# Shaping a nanobody to a charged face of YhbY

How do you hold on to a surface that is comfortable in water? Our site on YhbY, a ribosome assembly RNA-binding protein from a Porticoccaceae bacterium, is largely helical and crowded with carboxylates, with a few basic and greasy side chains among them. A binder that covers those charges has to replace the water it strips away.

Every structure and outcome here is a computational prediction, and none comes from an assay.

The target: MCTNNISKKYLRSLGHKLKPIVFISKNGLSENIKTEIVDAIERHELIKIKIASNCRVEKSRLSKQICEENNAKLIQEIGSIILIFRSSHNPNPKLSNLLRMRDKT

The starting nanobody: QVQLVESGGGLVQAGGTLKLSCAASGSSISDYLVAWYRQAPGKQRELVASITYQGTTLYADSVKGRFTISKDNAENTLYLRMNSLKPEDTAVYYCKAREWEEDGNVDYWGQGTQVTVSS

In silico complex, binder last:
Amino acid sequence: MCTNNISKKYLRSLGHKLKPIVFISKNGLSENIKTEIVDAIERHELIKIKIASNCRVEKSRLSKQICEENNAKLIQEIGSIILIFRSSHNPNPKLSNLLRMRDKT
Amino acid sequence: QVQLVESGGGLVQAGGTLKLSCAASGSSISDYLVAWYRQAPGKQRELVASITYQGTTLYADSVKGRFTISKDNAENTLYLRMNSLKPEDTAVYYCKAREWEEDGNVDYWGQGTQVTVSS
């Protein structure tokens, strides 16, 4: 499937149904959390990450760092949650939130 | 649910090499985020290396260039090759597998294997 032209609006609609699967504590991006993010985005392409910090400047910095380090696109920010996307070259239809959810919307 | 058993630890001189194994049973490790951790006396358990679902490896700065994490899905085994060992690498080494579930993530741990590096 070609994913180059997937709109942010469509990705937000898919994301509405997702739960956060990575949780960042007040201590930020530990090596543990970095490995969790890489693994999660590889599996699912579209993921939600919950950030414990209430400071928008701090959230914006973490969000930018996460997207840059993972070559991911920021799709949406919802309070303490961010929705990020990175397409896989050959995504698994059973794991990708893009592929497994397209027939249900 | 996965069961993890580490082996391959022992006493080695500084500069030496060891290869740790983590044999998994009950489930395939290909379904998990898998990692090696270590805990030295009086210190907190720390991440050493991990392999993601698609095989992306991540290493702690203290072991980069010296340690290599790998897995063999057919043998259902995670490995850690440790080269250029230093006394500071002395610790109990643990294997971890992380399962992603809707209700929360579950970590499975092995019992650990002792690595001791003498000067």
């Amino acid at each position: 499937m070609c994913t180059n032209n997937i709109s942010k609006k469509y990705l937000r609609s898919l994301g509405h149904k997702l739960k956060p699967i990575v949780f960042i504590s007040k201590n930020g991006l530990s090596e543990n959390i970095k490995t969790e993010i890489v693994d999660a985005i590889e599996r699912h392409e579209l993921i939600k990450i919950k950030i414990a910090s209430n400071c928008r400047v701090e959230k914006s910095r973490l969000s930018k760092q996460i997207c840059e380090e993972n070559n991911a696109k920021l799709i949406q920010e919802i309070g303490s949650i961010i929705l990020i996307f990175r397409s896989s070259h050959n995504p698994n239809p059973k794991l990708s939130n893009l592929l497994r959810m397209r027939d249900k919307t | 649910q996965v069961q993890l058993v580490e082996s391959g630890g022992g006493l080695v001189q500084a500069g030496g090499t060891l290869k740790l194994s983590c044999a998994a049973s009950g489930s395939s490790i290909s379904d998990y985020l898998v990692a090696w951790y270590r805990q030295a006396p009086g210190k907190q358990r720390e991440l050493v290396a991990s392999i993601t679902y698609q095989g992306t490896t991540l290493y702690a700065d203290s072991v980069k260039g010296r340690f290599t994490i790998s897995k063999d899905n057919a043998e259902n085994t995670l490995y850690l090759r440790m080269n250029s060992l230093k006394p500071e690498d002395t610790a109990v080494y643990y294997c971890k597998a992380r399962e992603w579930e809707e209700d929360g993530n579950v970590d499975y741990w092995g019992q650990g294997t002792q690595v001791t590096v003498s000067s």

Numbering runs sequentially along each chain, without an antibody scheme. All substitutions are in the binder, and we compare each mutant with the parent sequence, the best design up to that point.

## T52V+Y53R

Swap in T52V+Y53R and we get a much weaker predicted binder. In the parent's CDR2, T52 rests against the target's V38 and D39 and hydrogen-bonds to its E42. Y53 lies against target R43 and L95, bonds to N92, and reaches D39 through its backbone. Valine removes a hydroxyl and arginine removes a ring, but the mutant has no reliable pose, and we cannot say which loss matters.

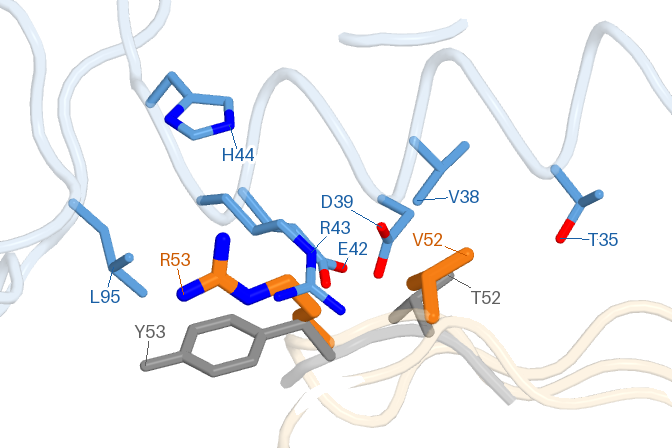
T52V+Y53R laid onto the parent's pose near target D39, E42 and R43, with old side chains gray, new ones orange and target residues blue. These views use one predicted model apiece and draw its polar contacts as dashes; the text goes by what most predictions agree on, which may be fewer bonds.

## T52Y+Y59S

With T52Y+Y59S, the modeled complex seems far more loosely bound, and its arrangement is uncertain. Y59, also in CDR2, only grazes target E31. I suspect the large ring at 52, where threonine fits closely against the helix, though this pair cannot establish that.

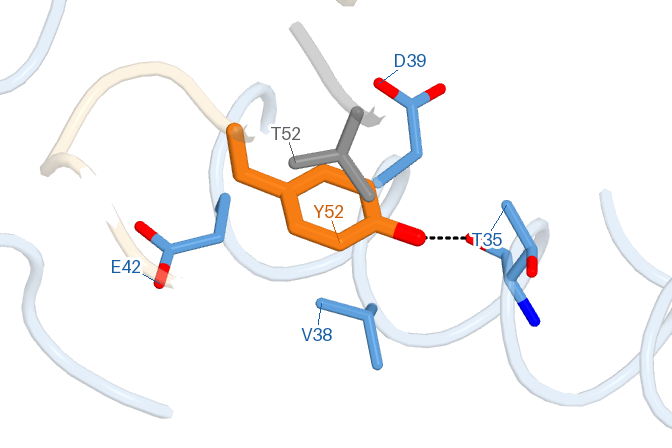
T52Y beside target T35, V38, D39 and E42.

## Y53D+E102W

Carrying Y53D+E102W, the complex appears much less stable in the prediction, with no dependable pose. E102, in CDR3, has no lasting target contact in this parent. Aspartate at 53 gives up the ring and brings negative charge toward target D39 and E42, a plausible cost, although the added tryptophan may contribute.

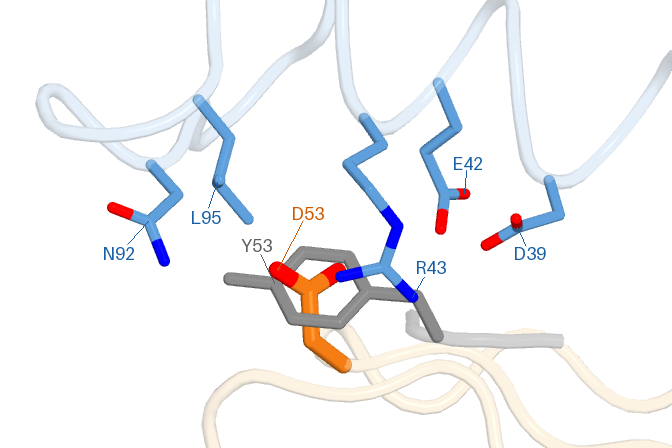
Y53D among target D39, E42, R43 and L95.

## L58K

In the L58K mutant, predicted recognition of the target is better. This CDR2 leucine only brushes target K34 and T35, and the lysine only brushes E31 and T35. Elsewhere, the binder's S30 and Y32 gain backbone hydrogen bonds to target R43, and Y53 gains one to E42, while framework L47 loses its packing against target E31. A positive charge near that glutamate may help the binder settle. We carry L58K forward.

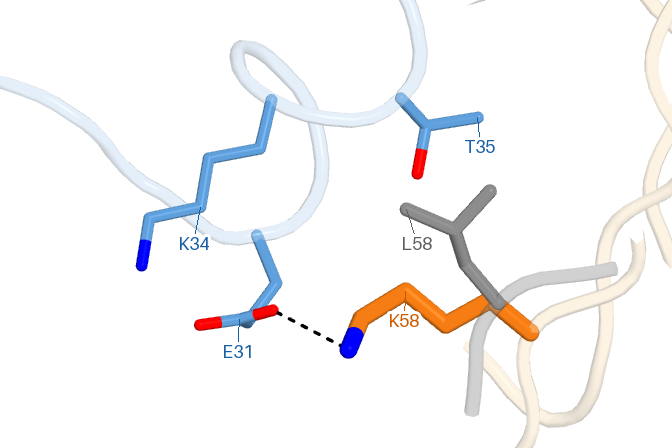
L58K near target E31, K34 and T35.

## W100I

The modeled complex suggests that W100I greatly loosens binding. In CDR3, W100 spreads across target I21, V22, E36, D39, A40 and R43, and hydrogen-bonds to D39. Isoleucine is greasy too, but it has neither the flat face nor the hydrogen-bond donor, which may be why no convincing pose emerges.

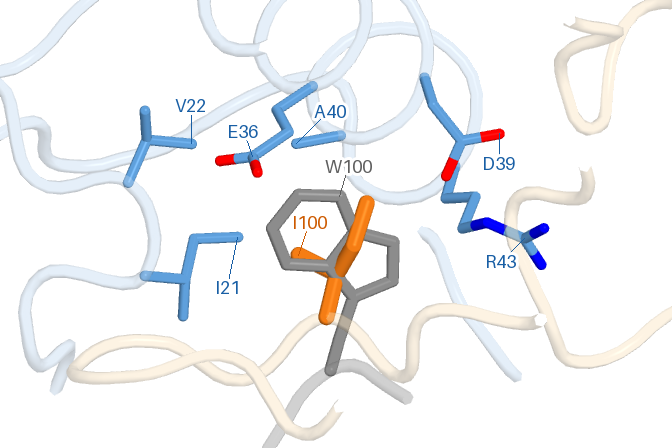
W100I laid onto the parent's pose, with target I21, E36, D39, A40 and R43.

## Q54R+R98L

The predicted affinity conferred by Q54R+R98L exceeds that of the parent sequence. At 54 in CDR2, arginine keeps glutamine's packing and backbone hydrogen bond with target E42, and trades a bond to target S88 for one to the backbone of N90. At 98 in CDR3, a salt bridge to target E36 gives way to a faint leucine contact. So the pair can afford to lose a salt bridge, though we cannot divide the credit. Both substitutions join the parent.

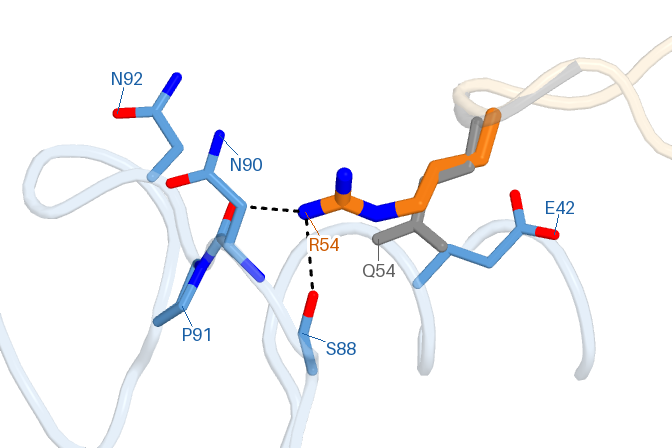
Q54R near target E42, S88 and N90.

## S30D+T52L

Swap in S30D+T52L and the binder is expected to be far weaker, with no trustworthy pose. S30, in CDR1, meets target R43 through its backbone, which aspartate could in principle do as well. Leucine at 52 adds bulk and cannot hydrogen-bond to target E42, making it the likelier culprit.

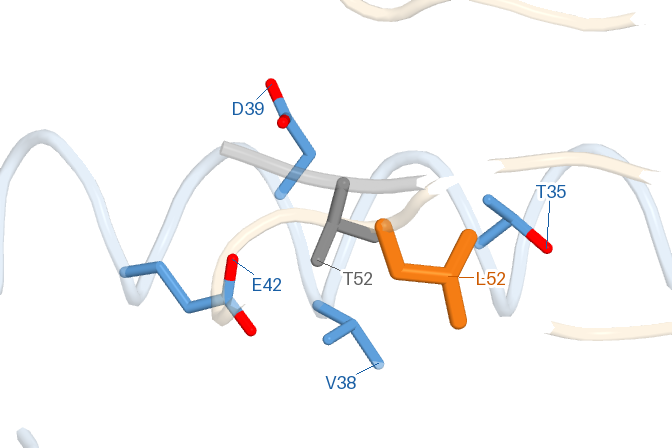
T52L laid onto the parent's pose beside target V38, D39 and E42.

## D103G

With D103G, the modeled complex seems about as tightly bound as before. The CDR3 aspartate forms a salt bridge with target K19, whereas glycine makes no persistent contact. Perhaps that ion pair is worth little more than the hydration it replaces. The parent keeps D103.

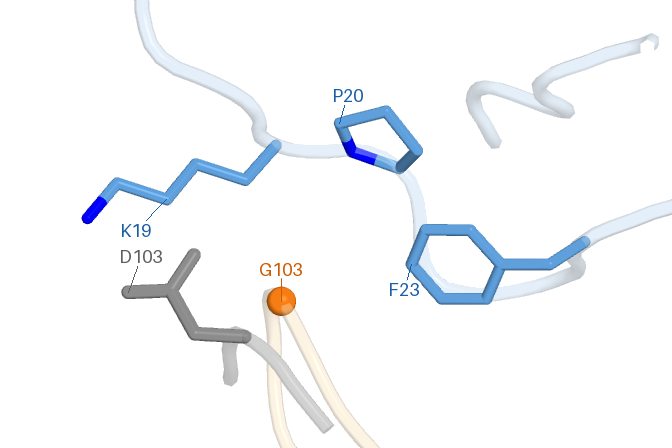
D103G near target K19, P20 and F23.

## L98M+W100Y

Carrying L98M+W100Y, the complex is predicted to be more stable than the parent's. Methionine packs against target E36, which leucine scarcely reaches. Tyrosine gives up tryptophan's packing on target I21, V22, E36 and R43, but stays against D39 and A40, keeps a hydrogen bond to D39, and adds one to the backbone of E36. Well-placed polar bonding may make up for the smaller ring, or methionine may supply the gain. We carry both forward.

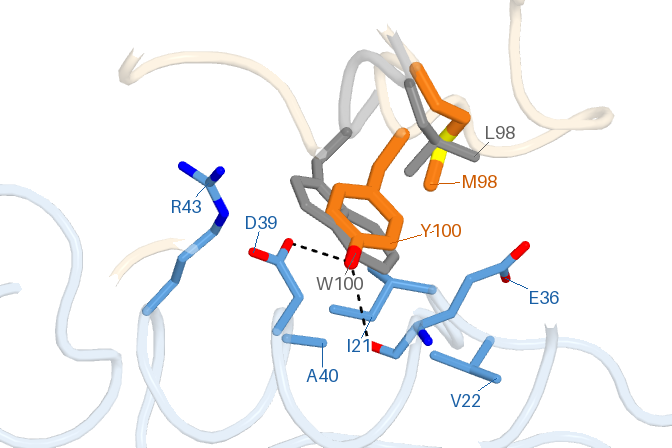
L98M+W100Y with target I21, E36, D39, A40 and R43.

## Y32H+Y53D

In the Y32H+Y53D mutant, predicted recognition is much poorer, and the binder finds no clear placement. Y32, in CDR1, contacts target R43 by its backbone. Y53 now packs against target E42 as well as R43 and L95. Aspartate at 53 has been tried with different partners and the same result, so suspicion falls there.

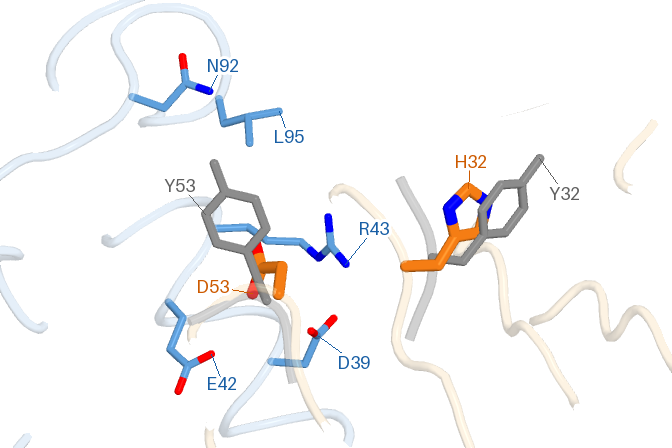
Y32H+Y53D laid onto the parent's pose near target D39, E42, R43 and L95.

## S50Y+R54Y

The model suggests that S50Y+R54Y loosens binding sharply, leaving no credible pose. S50, in CDR2, is hardly in contact with target T35, but that need not mean there is room for a ring. Tyrosine at 54 also removes the arginine that lies along target E42 and reaches N90. Crowding or lost contacts could each be responsible.

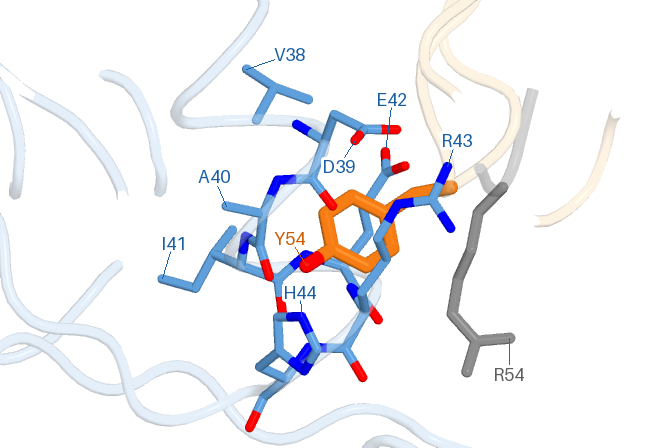
R54Y laid onto the parent's pose near target D39, E42 and R43.

## Y53E

The computed affinity conferred by Y53E trails far behind the parent's, and the pose is unresolved. Here position 53 is tested alone. Repulsion from target D39 and E42 is tempting as an explanation, but the mutant with arginine here also fared badly. What all these replacements lack is the aromatic ring that lies against target R43 and L95, with a hydroxyl placed to reach N92.

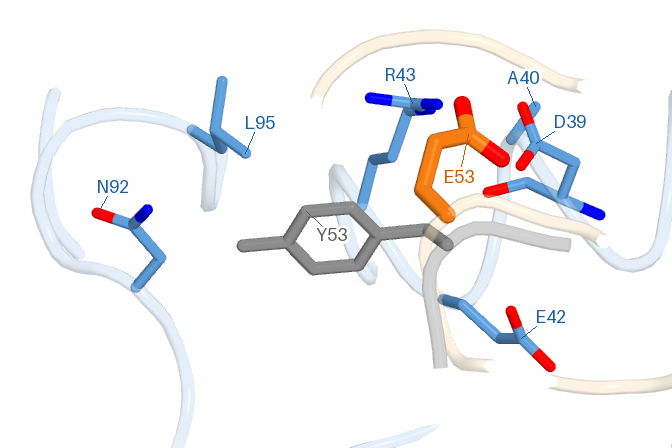
Y53E laid onto the parent's pose among target D39, E42, R43, N92 and L95.

## Y32G+T52I

Swap in Y32G+T52I and the predicted binder is much weaker, without a well-defined pose. Glycine may let CDR1 move away from its backbone contact with target R43. Isoleucine keeps threonine's branching but cannot bond to target E42. Either could do the damage.

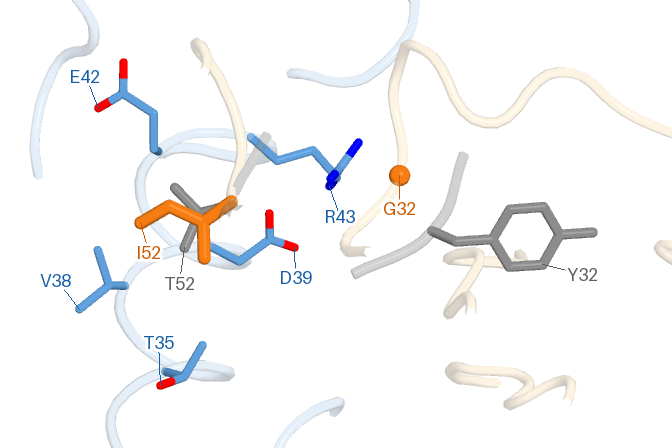
Y32G+T52I with target V38, D39, E42 and R43.

## Y100K

With Y100K, the complex is predicted to be far looser, and no pose is reliable. You might expect lysine to suit target E36 and D39. But a flexible chain is a poor stand-in for a ring against D39 and A40, and charge alone does not seem to compensate.

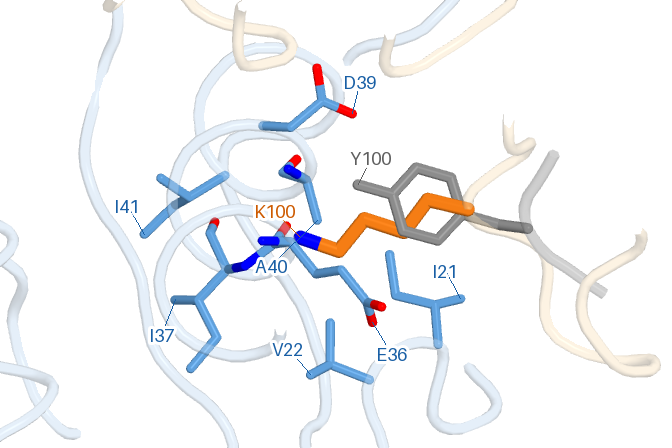
Y100K laid onto the parent's pose near target E36, D39 and A40.

## T52R

Carrying T52R, the modeled complex appears much less stable and has no settled arrangement. This substitution isolates position 52, and even a charge complementary to target D39 and E42 does not help. Taken with the valine, tyrosine, leucine and isoleucine mutants, it suggests a tight spot that needs both small size and a hydroxyl.

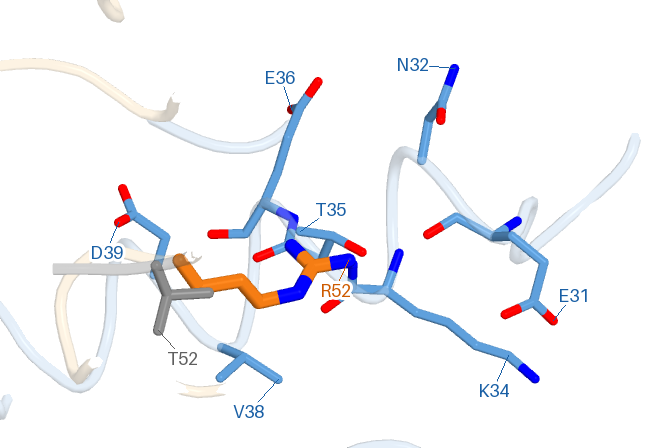
T52R laid onto the parent's pose near target T35, V38 and D39.

## S30W+K58A

In the S30W+K58A mutant, predicted recognition is poorer. Tryptophan at 30 preserves the backbone bond to target R43. By now the parent's K58 forms a salt bridge with target E31, and alanine loses it, just skimming T35. New hydrogen bonds from binder Y37 to target N32 and from binder R54 to target S88 do not make up the difference. The lost charge is the natural suspect, given L58K, but tryptophan may share the blame.

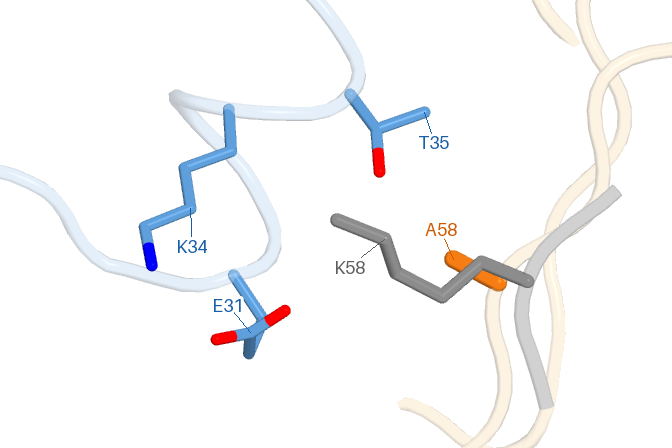
K58A near target E31, K34 and T35.

## K58T+Y100R

The modeled complex suggests that K58T+Y100R loosens binding greatly. Threonine gives up the salt bridge to target E31. Arginine at 100 packs against target I21 and A40, bonds to the backbone of E36 and pairs with D39, but it also sits close to the positive R43. The binder shifts, and its E102 stops packing against target K19. Repulsion, the missing ring and the missing lysine could all contribute.

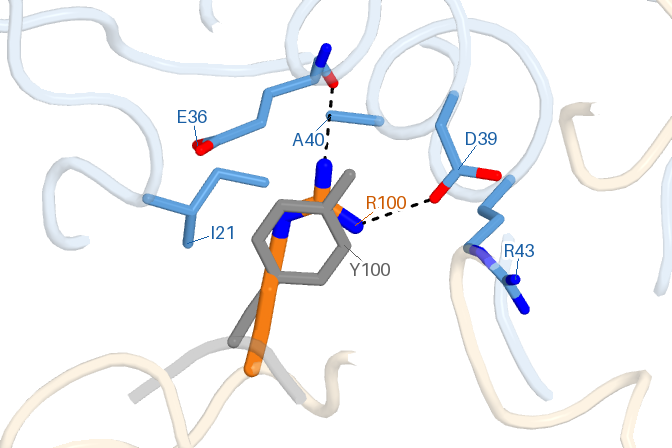
Y100R among target I21, E36, D39, A40 and R43.

## G55N

The predicted affinity conferred by G55N roughly equals the parent's. This CDR2 glycine barely meets target E42, and asparagine holds no steady contact, so there seems to be little to gain or lose. The parent keeps G55.

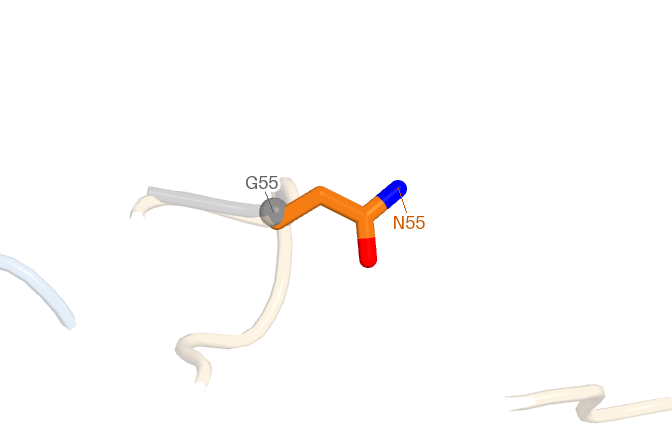
G55N, with no target residue close enough to be drawn.

## What this target asks of a binder

The best design combines Q54R+L58K+R98M+W100Y. It is predicted to bind far better than the starting nanobody, through a confidently modeled interface.

Its sequence: QVQLVESGGGLVQAGGTLKLSCAASGSSISDYLVAWYRQAPGKQRELVASITYRGTTKYADSVKGRFTISKDNAENTLYLRMNSLKPEDTAVYYCKAMEYEEDGNVDYWGQGTQVTVSS

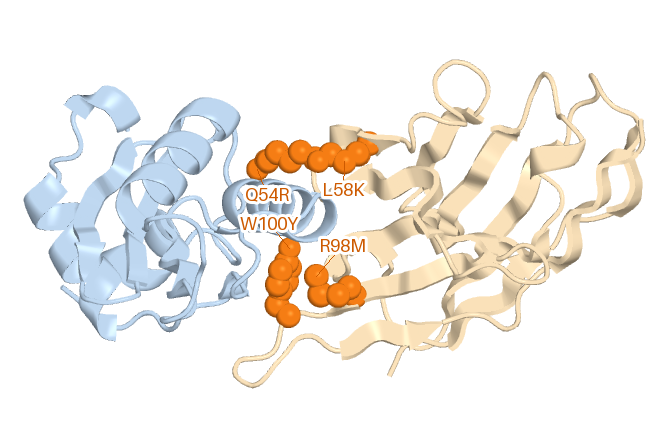
The whole final complex, with the target pale blue, the binder pale orange and side chains that differ from the start as orange spheres.

The predictions favor a binder that grips the helix around target D39, E42 and R43 with CDR2 and CDR3. At binder position 52 they favor threonine, small and able to hydrogen-bond to target E42. At 53 they favor tyrosine against target R43 and L95. At 100 they favor an aromatic ring that can donate a hydrogen bond to target D39, either tryptophan or, in the best design, tyrosine accompanied by M98.

Around that core, the models favor lysine at 58 facing target E31, and accommodate arginine at 54 reaching toward target N90. The binder's L33 and T56 add packing along the helix, and its CDR1 backbone holds target R43, although none of these is tested alone. Positions 55 and 103 tolerate the substitutions tried.

The predictions argue against bulky or purely greasy side chains at 52, charged ones at 53, and aliphatic or basic ones at 100. Acidic as this site is, they favor adding positive charge at its edges, and keeping close-fitting rings and hydroxyls at its center.